# Tuning a nanobody against a bacterial DUF433 protein

The target is a bacterial DUF433 domain-containing protein: MSALVTVHIHLDNAGVAWIDDSNIKVIEVVLDKLAHGWNPEEIHAQHPQLSLAQIHAALSYYYDHQLDIDRAIEQELREVERMKPAVTQSALRKRLRATGQLP

The starting binder is a nanobody (VHH): QVQLVESGGGLVQAGGSLRLSCTASGYPVDSLEMAWYRQAPGKERELVAAIKTNDRLDYADSVKGRFTISRDNTKNTVSLQMDSLKPEDTAVYYCNALKHGRFGLKDEEFWGQGTQVTVSS

Backbone model:
Amino acid sequence: MSALVTVHIHLDNAGVAWIDDSNIKVIEVVLDKLAHGWNPEEIHAQHPQLSLAQIHAALSYYYDHQLDIDRAIEQELREVERMKPAVTQSALRKRLRATGQLP
Amino acid sequence: QVQLVESGGGLVQAGGSLRLSCTASGYPVDSLEMAWYRQAPGKERELVAAIKTNDRLDYADSVKGRFTISRDNTKNTVSLQMDSLKPEDTAVYYCNALKHGRFGLKDEEFWGQGTQVTVSS
Repeated sequence: MSALVTVHIHLDNAGVAWIDDSNIKVIEVVLDKLAHGWNPEEIHAQHPQLSLAQIHAALSYYYDHQLDIDRAIEQELREVERMKPAVTQSALRKRLRATGQLP
Repeated sequence: QVQLVESGGGLVQAGGSLRLSCTASGYPVDSLEMAWYRQAPGKERELVAAIKTNDRLDYADSVKGRFTISRDNTKNTVSLQMDSLKPEDTAVYYCNALKHGRFGLKDEEFWGQGTQVTVSS
């Protein structure tokens, strides 16, 4: 039986997931994917300081926690809409609805 | 609610040292991204030093090697040790905290009132 090794992803004291020693949170990569529909190579082009392995690790973390992360994203979008209905938020909302992340 | 109180500012001669302290209340300091910013008259507020919730440290190029940020979790404080001070370090120094939301989705930002640092030549 082989041991599974989870690399590149670290939780901080607040429970936030970070990619190695970078200043990049996992959620930033997730939002790039969800908001823009970017694949890992497109995300890499936007974050050339991250390797493809790091990007895939971030996405793997997302899928392992997808239900909770999606709910948290939905809650934040509802809160922003309540305070400030912006055009930029509308574009993100449309994209998330298309992927089933919002009703 | 997070409240931040700075102390330790004052007047010092060039080449001297000061230690700023920021006491946080309402939330553990090791679960906040803590930073020091400064603003000189007529200038934009600029980042001086930060300690992240993953313990990474960031410094402005102009202060690297002279300033040290540190955290004391038992006192719930963040300090900025400022050595080899120069007249261009003269500014109001502000303590800043970012509280990360769930999964880091929404950050809530808090500021102290500021403390004056004046470096005479």

The site has two parts. One is a largely polar stretch of strands and loops, including target D12, N13, W18, D21, N23 and K25. The other is a helical surface where hydrophobic target residues I27, L31, I69, A72 and I73 sit alongside acidic D68 and E76. Numbering is sequential along each chain and follows no antibody scheme.

All structures and outcomes here are computed, and none is measured. Each round mutates the best design so far, called the incumbent.

## CDR2 and the target loop around D21

Round 1 combines R56→K in CDR2 with H100→R and R102→A in CDR3. Note that this set is expected to weaken the complex greatly. In the starting design, binder R56 lies against target D21 and hydrogen-bonds to its backbone, H100 meets target V16 and K25, and R102 grazes target D68. The variant has no reliable pose. An arginine beside target K25 could be repelled, but the three effects cannot be separated.

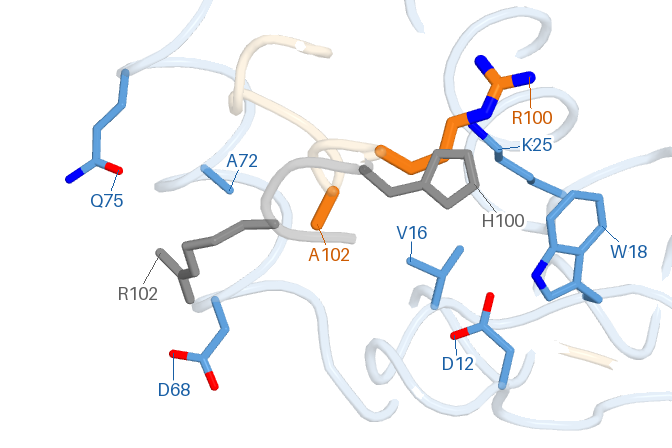
H100→R and R102→A on the earlier pose near target V16, K25 and D68, with old side chains gray, new ones orange and target residues blue. These views use one predicted model apiece and draw its polar contacts as dashes; the discussion ignores those that don't recur across predictions.

Round 2 makes N54→R in CDR2. The change is predicted to help binding greatly, and the variant becomes the incumbent. The asparagine rests on target W18, whereas the arginine reaches target H10 and forms a salt bridge with D21. Binder H100 moves from target V16 to W18, and binder T53 loses its hydrogen bond to target D12. A long, positive side chain plausibly suits this acidic neighborhood.

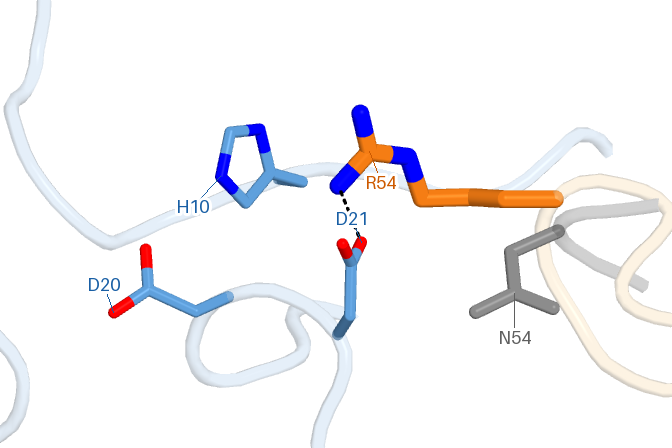
N54→R near target H10, D20 and D21, with the old binder overlaid on the new pose.

## CDR1 at target N13, and CDR3 on the helices

Round 3 tries D30→L in CDR1. If this mutation were made, predicted binding would be badly compromised. Binder D30 hydrogen-bonds to target N13 through its backbone, which leucine could also do, yet the variant cannot be placed with confidence. The contacts do not explain this result.

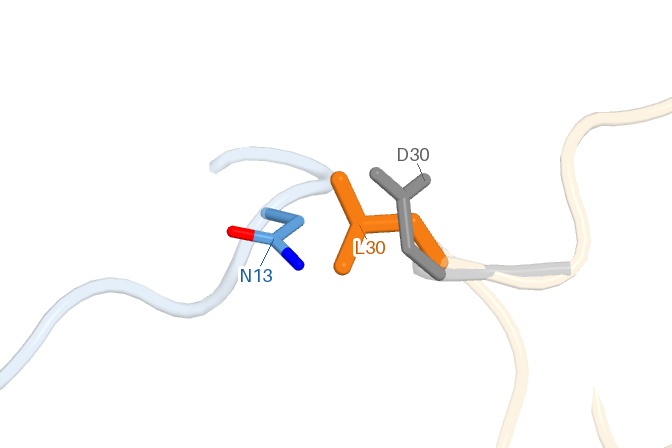
D30→L beside target N13, overlaid on the earlier pose.

Round 4 combines D30→L and S31→A in CDR1 with F103→Y in CDR3. Together they are expected to weaken the complex considerably. All three positions keep their partners, and the leucine adds packing against target N13. Elsewhere, binder D55 gains a hydrogen bond to target N13, while R54 leaves target H10 and the D21 salt bridge for W18. That rearrangement may contribute, though no single mutation can be blamed.

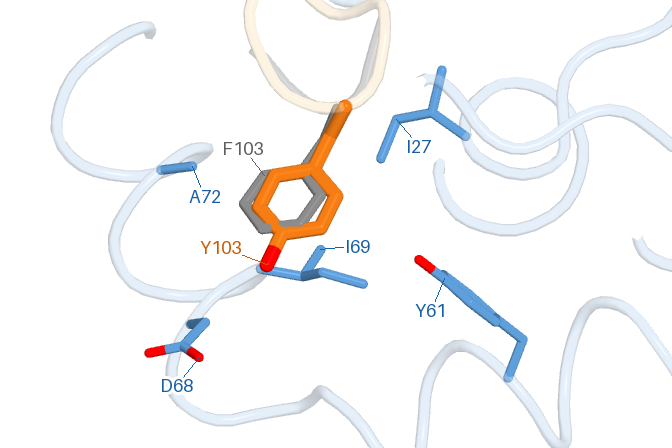
F103→Y among target Y61, D68, I69 and A72.

Round 5 makes D30→E, R56→H and F103→R. These changes hurt modelled binding severely, leaving no dependable pose. Binder F103 normally covers target D68, I69 and A72, so arginine would bring a charge onto a partly hydrophobic patch. Histidine may also be too short to reproduce the hydrogen bonds from binder R56 to target D21 and N23.

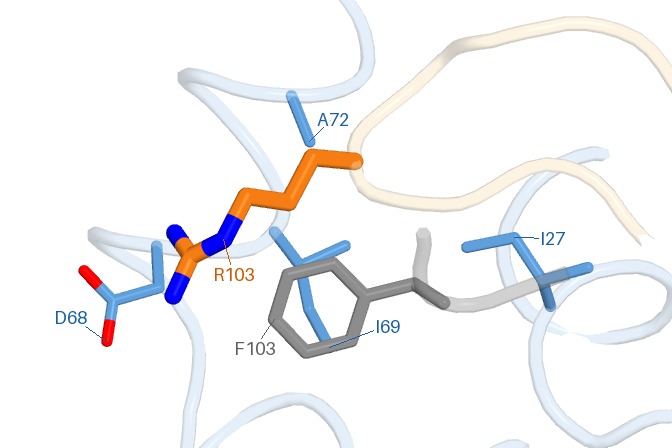
F103→R near target I27, D68, I69 and A72, overlaid on the earlier pose.

Round 6 takes F103→Y alone. With this mutation, predicted binding would be essentially untouched, so the incumbent stays. Tyrosine covers target D68, I69 and A72 just as phenylalanine does, suggesting that the ring does the work. This also points to the CDR1 mutations, or the combination, as the trouble in round 4.

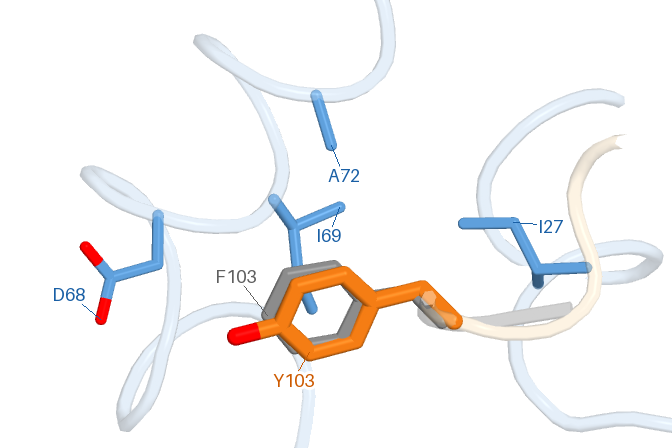
F103→Y beside target I27, D68, I69 and A72.

## The target's strands and the turn between them

Round 7 brings S31→A, R54→Y and H100→F. Note that the expected result is a much weaker complex. No trustworthy pose emerges, so the explanation rests on the old contacts. Tyrosine cannot replace the salt bridge from binder R54 to target D21, and phenylalanine lacks the ring nitrogens that let H100 hydrogen-bond to target K25.

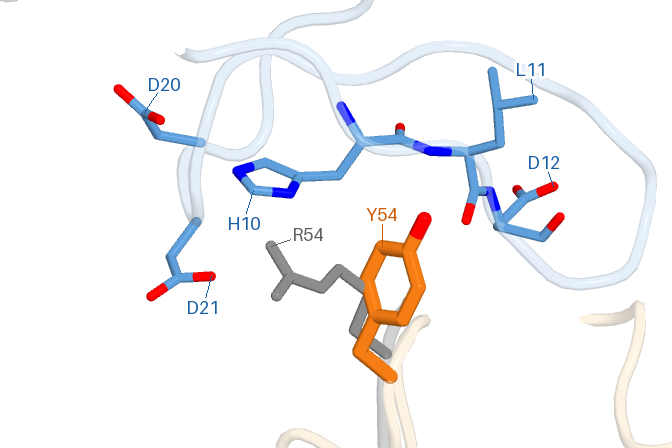
R54→Y near target H10, D12 and D21, overlaid on the earlier pose.

Round 8 makes D30→E, S31→N and G101→H. The changes are predicted to hurt binding badly. The CDR1 positions still meet target N13 and A14, and binder position 101 still only brushes target V16. However, the pose shifts: binder G104 loses its backbone hydrogen bond to target K25, and L105 comes off target A72 and I73. New contacts, including one from the L105 backbone to target E76, apparently do not compensate.

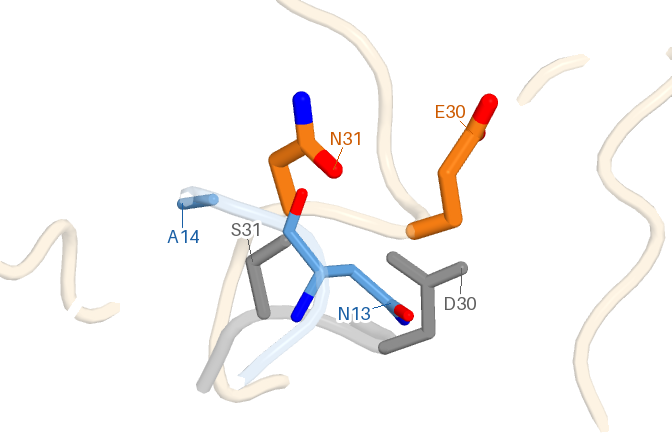
S31→N and D30→E beside target N13 and A14.

## The hydrophobic patch under CDR3

Round 9 tries L105→V. If it were made, modelled binding would be compromised. Binder L105 nestles among target I27, L31, A72, I73 and E76, and the shorter valine no longer reaches target L31. Binder R102 gains a salt bridge with target D68, but filling the hydrophobic patch seems to matter more.

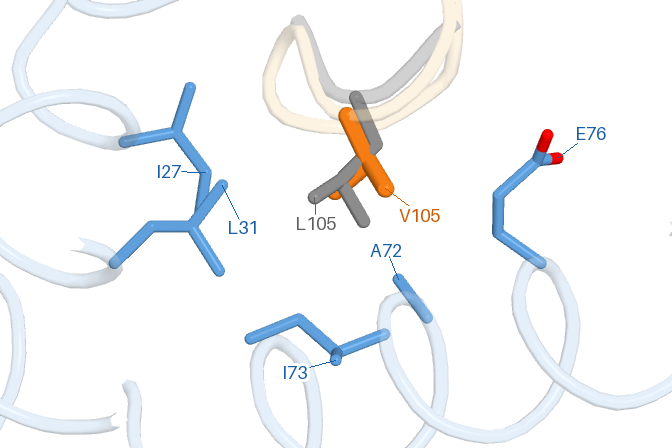
L105→V among target I27, L31, A72, I73 and E76.

Round 10 combines R54→S, R102→K and F103→V. These are expected to weaken the complex sharply. Serine gives up target H10 and the D21 salt bridge, and the pose shifts. Binder V103 moves onto target I27, A72, I73 and E76, while L105 loses target I27 and A72 and G104 loses target K25. Binder T53 gains hydrogen bonds to target D12 and N13, which appear insufficient to offset the disruption.

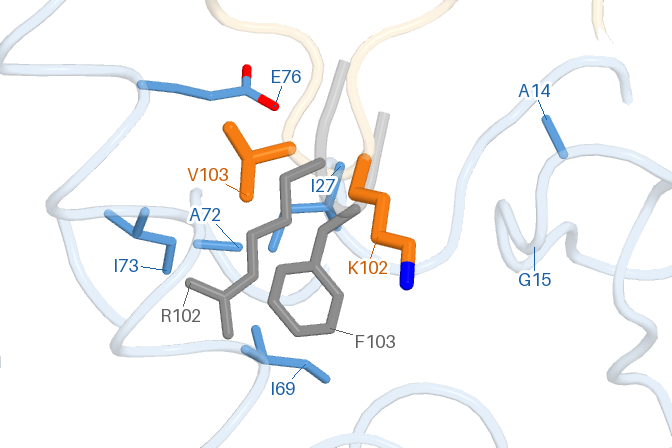
F103→V and R102→K near target I27, A72, I73 and E76, with the old binder overlaid on the new pose.

## Contacts around target D12, N13 and K25

Round 11 makes S31→A, K52→N and F103→Y. The changes help predicted binding, and all three carry forward into the new incumbent. Binder A31 and Y103 keep their predecessors' partners, while N52 drops a marginal contact with target N23.

The larger differences lie nearby. Binder T53 now hydrogen-bonds to target D12 and, through its backbone, to target N13. Binder R54 trades target H10 and the D21 salt bridge for packing against D12 and W18, with hydrogen bonds to N23 and the S22 backbone. That salt bridge therefore looks dispensable. K52→N may let CDR2 resettle, but it is not tested alone.

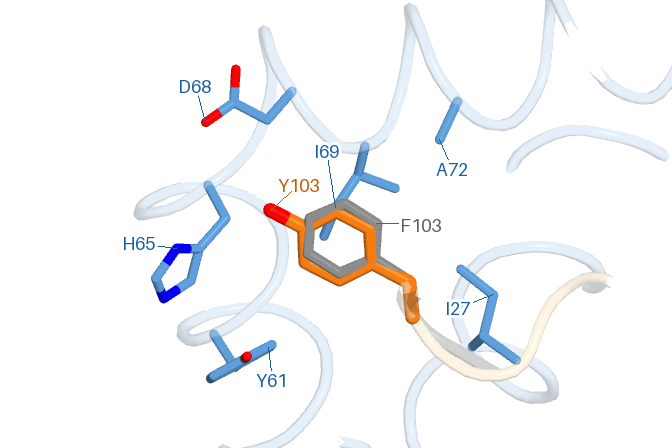
F103→Y among target Y61, H65, D68, I69 and A72.

Round 12 tries A31→L, R54→N and Y103→F. If these were made, computed binding would be heavily compromised. The variant finds no convincing pose. Leucine may crowd target A14, and asparagine probably cannot span the target surface that R54 covers. The ring swap is a less likely cause, given round 6.

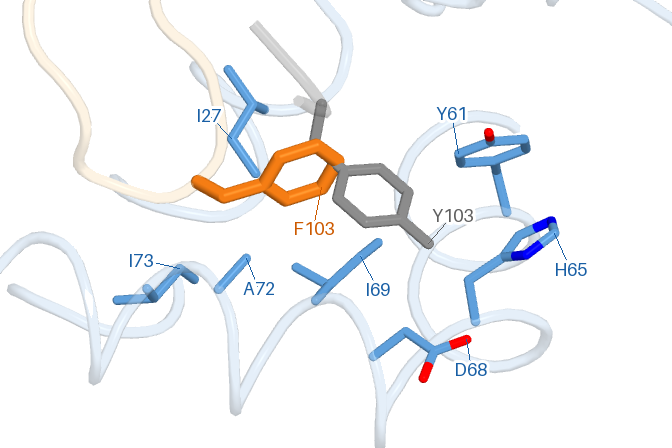
Y103→F near target Y61, D68, I69 and A72, overlaid on the earlier pose.

Round 13 combines E33→D in CDR1 with H100→Q and K106→S in CDR3. Note that this set is expected to strengthen the complex, making it the incumbent. Glutamine keeps the hydrogen bond to target K25, adds one to D12, and rests on V16 instead of W18. Its amide both donates and accepts hydrogen bonds, which plausibly suits a spot between an acid and a lysine.

Binder S106 hydrogen-bonds to target E76, where lysine only makes packing contact, and D33 has no stable partner. Binder Y103 gains target Y61, while D107 loses its salt bridge with target K25. The credit belongs to the whole set.

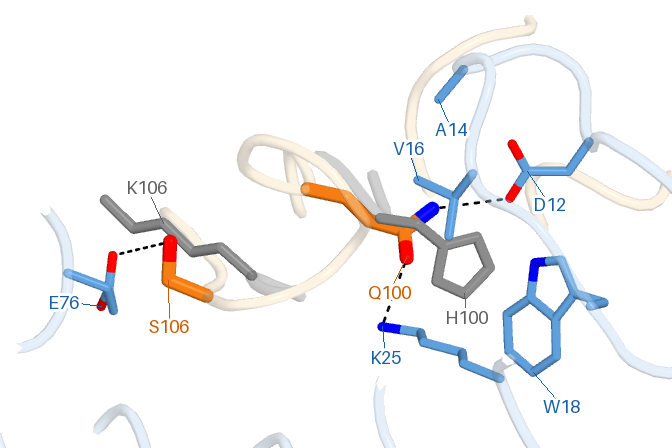
H100→Q and K106→S with target D12, V16, W18, K25 and E76.

## The CDR2 arginines, the CDR3 tip and the loop's base

Round 14 makes R54→W, G104→L and L105→K. The changes are predicted to hurt binding severely, and the binder's placement becomes uncertain. Tryptophan would struggle to copy the arginine's hydrogen bonds, leucine adds bulk where the binder backbone meets target K25, and lysine puts a charge against target I27, L31 and I73. Any of these could contribute.

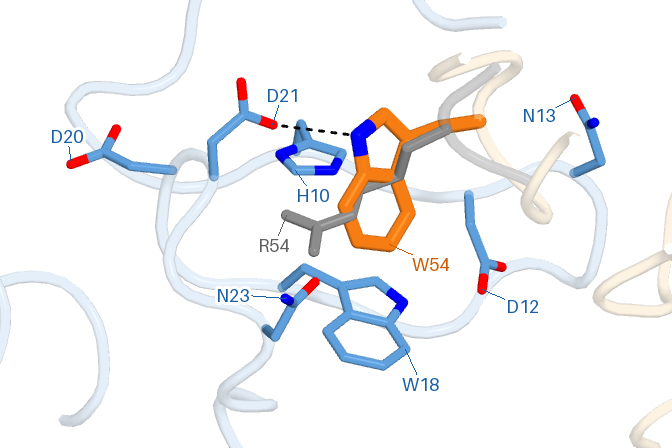
R54→W near target D12, W18, D21 and N23.

Round 15 tries R56→N, Y103→F and D107→G. With these mutations, modelled binding would suffer greatly. Binder N56 holds target N23 but loses D21, F103 loses target Y61, and G107 gives up faint contacts with target K25 and R95. Binder R54 turns from target S22 toward D20 and D21, and T53 loses its backbone bonds to target N13. The CDR2 network may depend on R56, although this round does not isolate it.

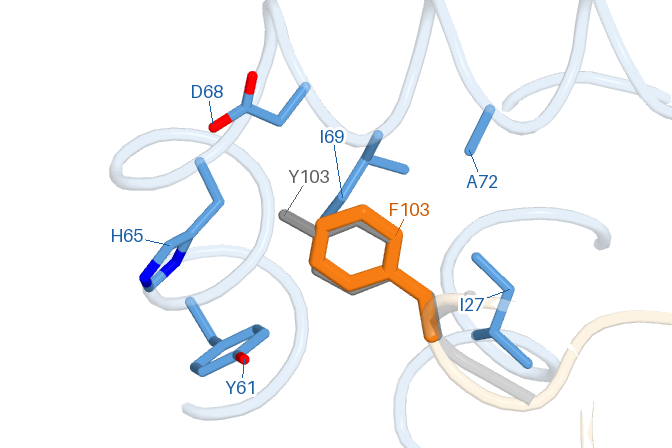
Y103→F among target Y61, H65, D68, I69 and A72.

Round 16 combines D30→L, T53→V and L98→N. This set is expected to leave the complex about as strong as before, and the incumbent stays. Valine loses the threonine's hydrogen bond to target D12 but keeps the packing and the backbone bonds to target N13, so the hydroxyl seems optional. Binder L30 retains target N13, position 98 has no stable target contact, and R54 exchanges target D12 and N23 for the D20 backbone. Compared with round 3, this suggests that the cost of D30→L depends on the surrounding sequence.

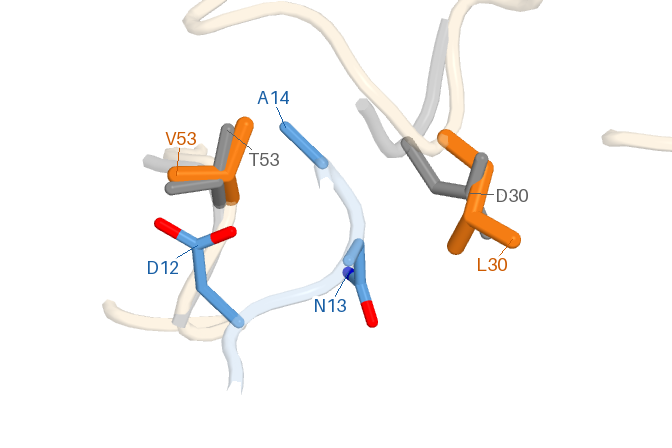
T53→V and D30→L beside target D12, N13 and A14.

Round 17 makes A97→D at the base of CDR3. The change hurts predicted binding greatly, and no reliable pose remains. Binder A97 has no lasting contact with the target, so the interface offers no explanation. A charge here might disturb how the loop is supported.

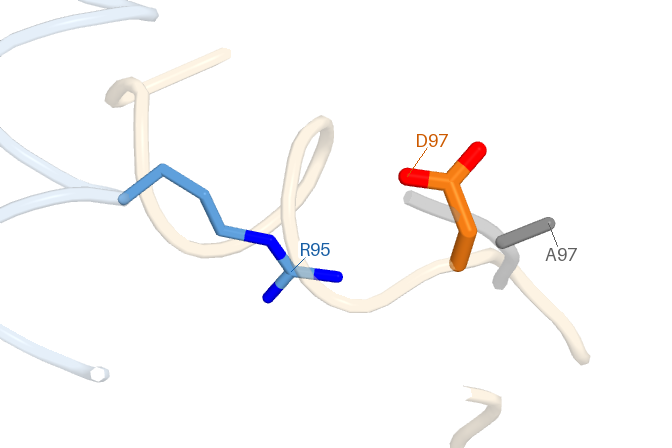
A97→D with target R95, overlaid on the earlier pose.

Round 18 tries R54→S, R56→K and G104→M. If these were made, binding would be expected to fall steeply. The pose is again unresolved. Serine lacks the reach of binder R54, lysine lacks the branched hydrogen-bonding group of R56, and methionine may hinder the backbone's approach to target K25.

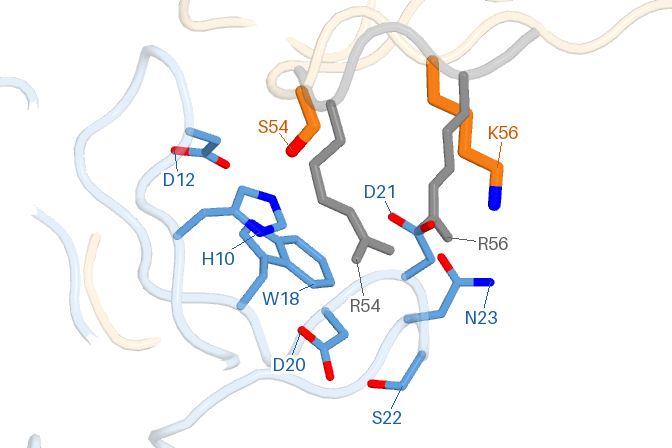
R54→S and R56→K near target D12, W18, D21, S22 and N23.

Round 19 combines R54→N, R56→G and R102→F. These are expected to weaken the complex greatly, with no pose firm enough to interpret. Removing both CDR2 arginines plausibly strips away much of the hold on target D21, S22 and N23. The effect of replacing binder R102, which leans on target A72, cannot be separated out.

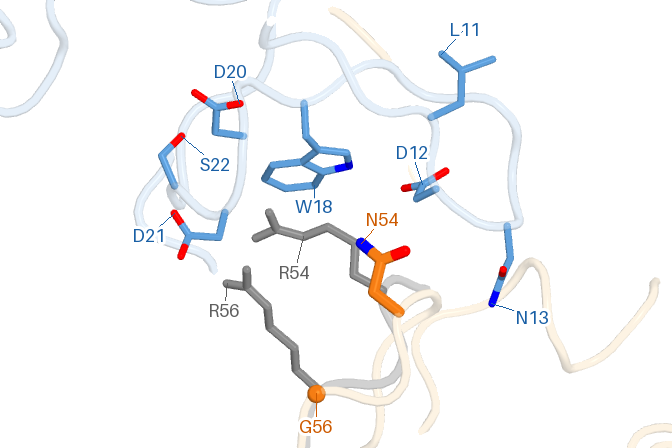
R54→N and R56→G near target D12, W18, D21 and S22, overlaid on the earlier pose.

## The whole interface

The best design is the incumbent from round 13, with far better predicted binding than the start. It carries S31→A, E33→D, K52→N, N54→R, H100→Q, F103→Y and K106→S.

Its sequence is: QVQLVESGGGLVQAGGSLRLSCTASGYPVDALDMAWYRQAPGKERELVAAINTRDRLDYADSVKGRFTISRDNTKNTVSLQMDSLKPEDTAVYYCNALKQGRYGLSDEEFWGQGTQVTVSS

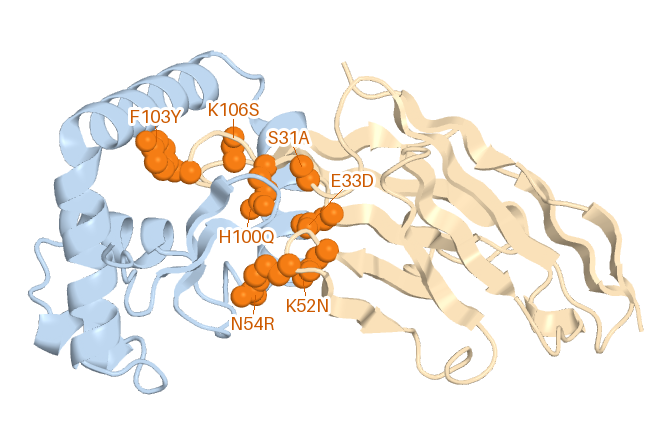
The final complex, with the target pale blue, the binder pale orange and side chains that differ from the start as orange spheres.

On the polar half of the site, the predictions favor long, positive hydrogen-bond donors in CDR2. Binder R54 has the clearest support, since it brings a large gain by itself. Binder R56 looks worth keeping against target D21 and N23, though it is only ever replaced alongside other mutations. Binder positions 30 and 53 hydrogen-bond to target N13 through their backbones, so loop geometry seems important there. A small residue at binder position 31, asparagine at 52, glutamine at 100 and serine at 106 are favored as parts of combinations.

On the helical half, the predictions favor an aromatic ring at binder position 103, either phenylalanine or tyrosine, and leucine over valine at 105 to reach target L31. Glycine between them is the cautious choice, since its backbone bonds to target K25 and both sets that enlarge it fare poorly. The predictions argue against aspartate at binder position 97, and against combinations that remove the CDR2 arginines or put a charge on the target's hydrophobic patch.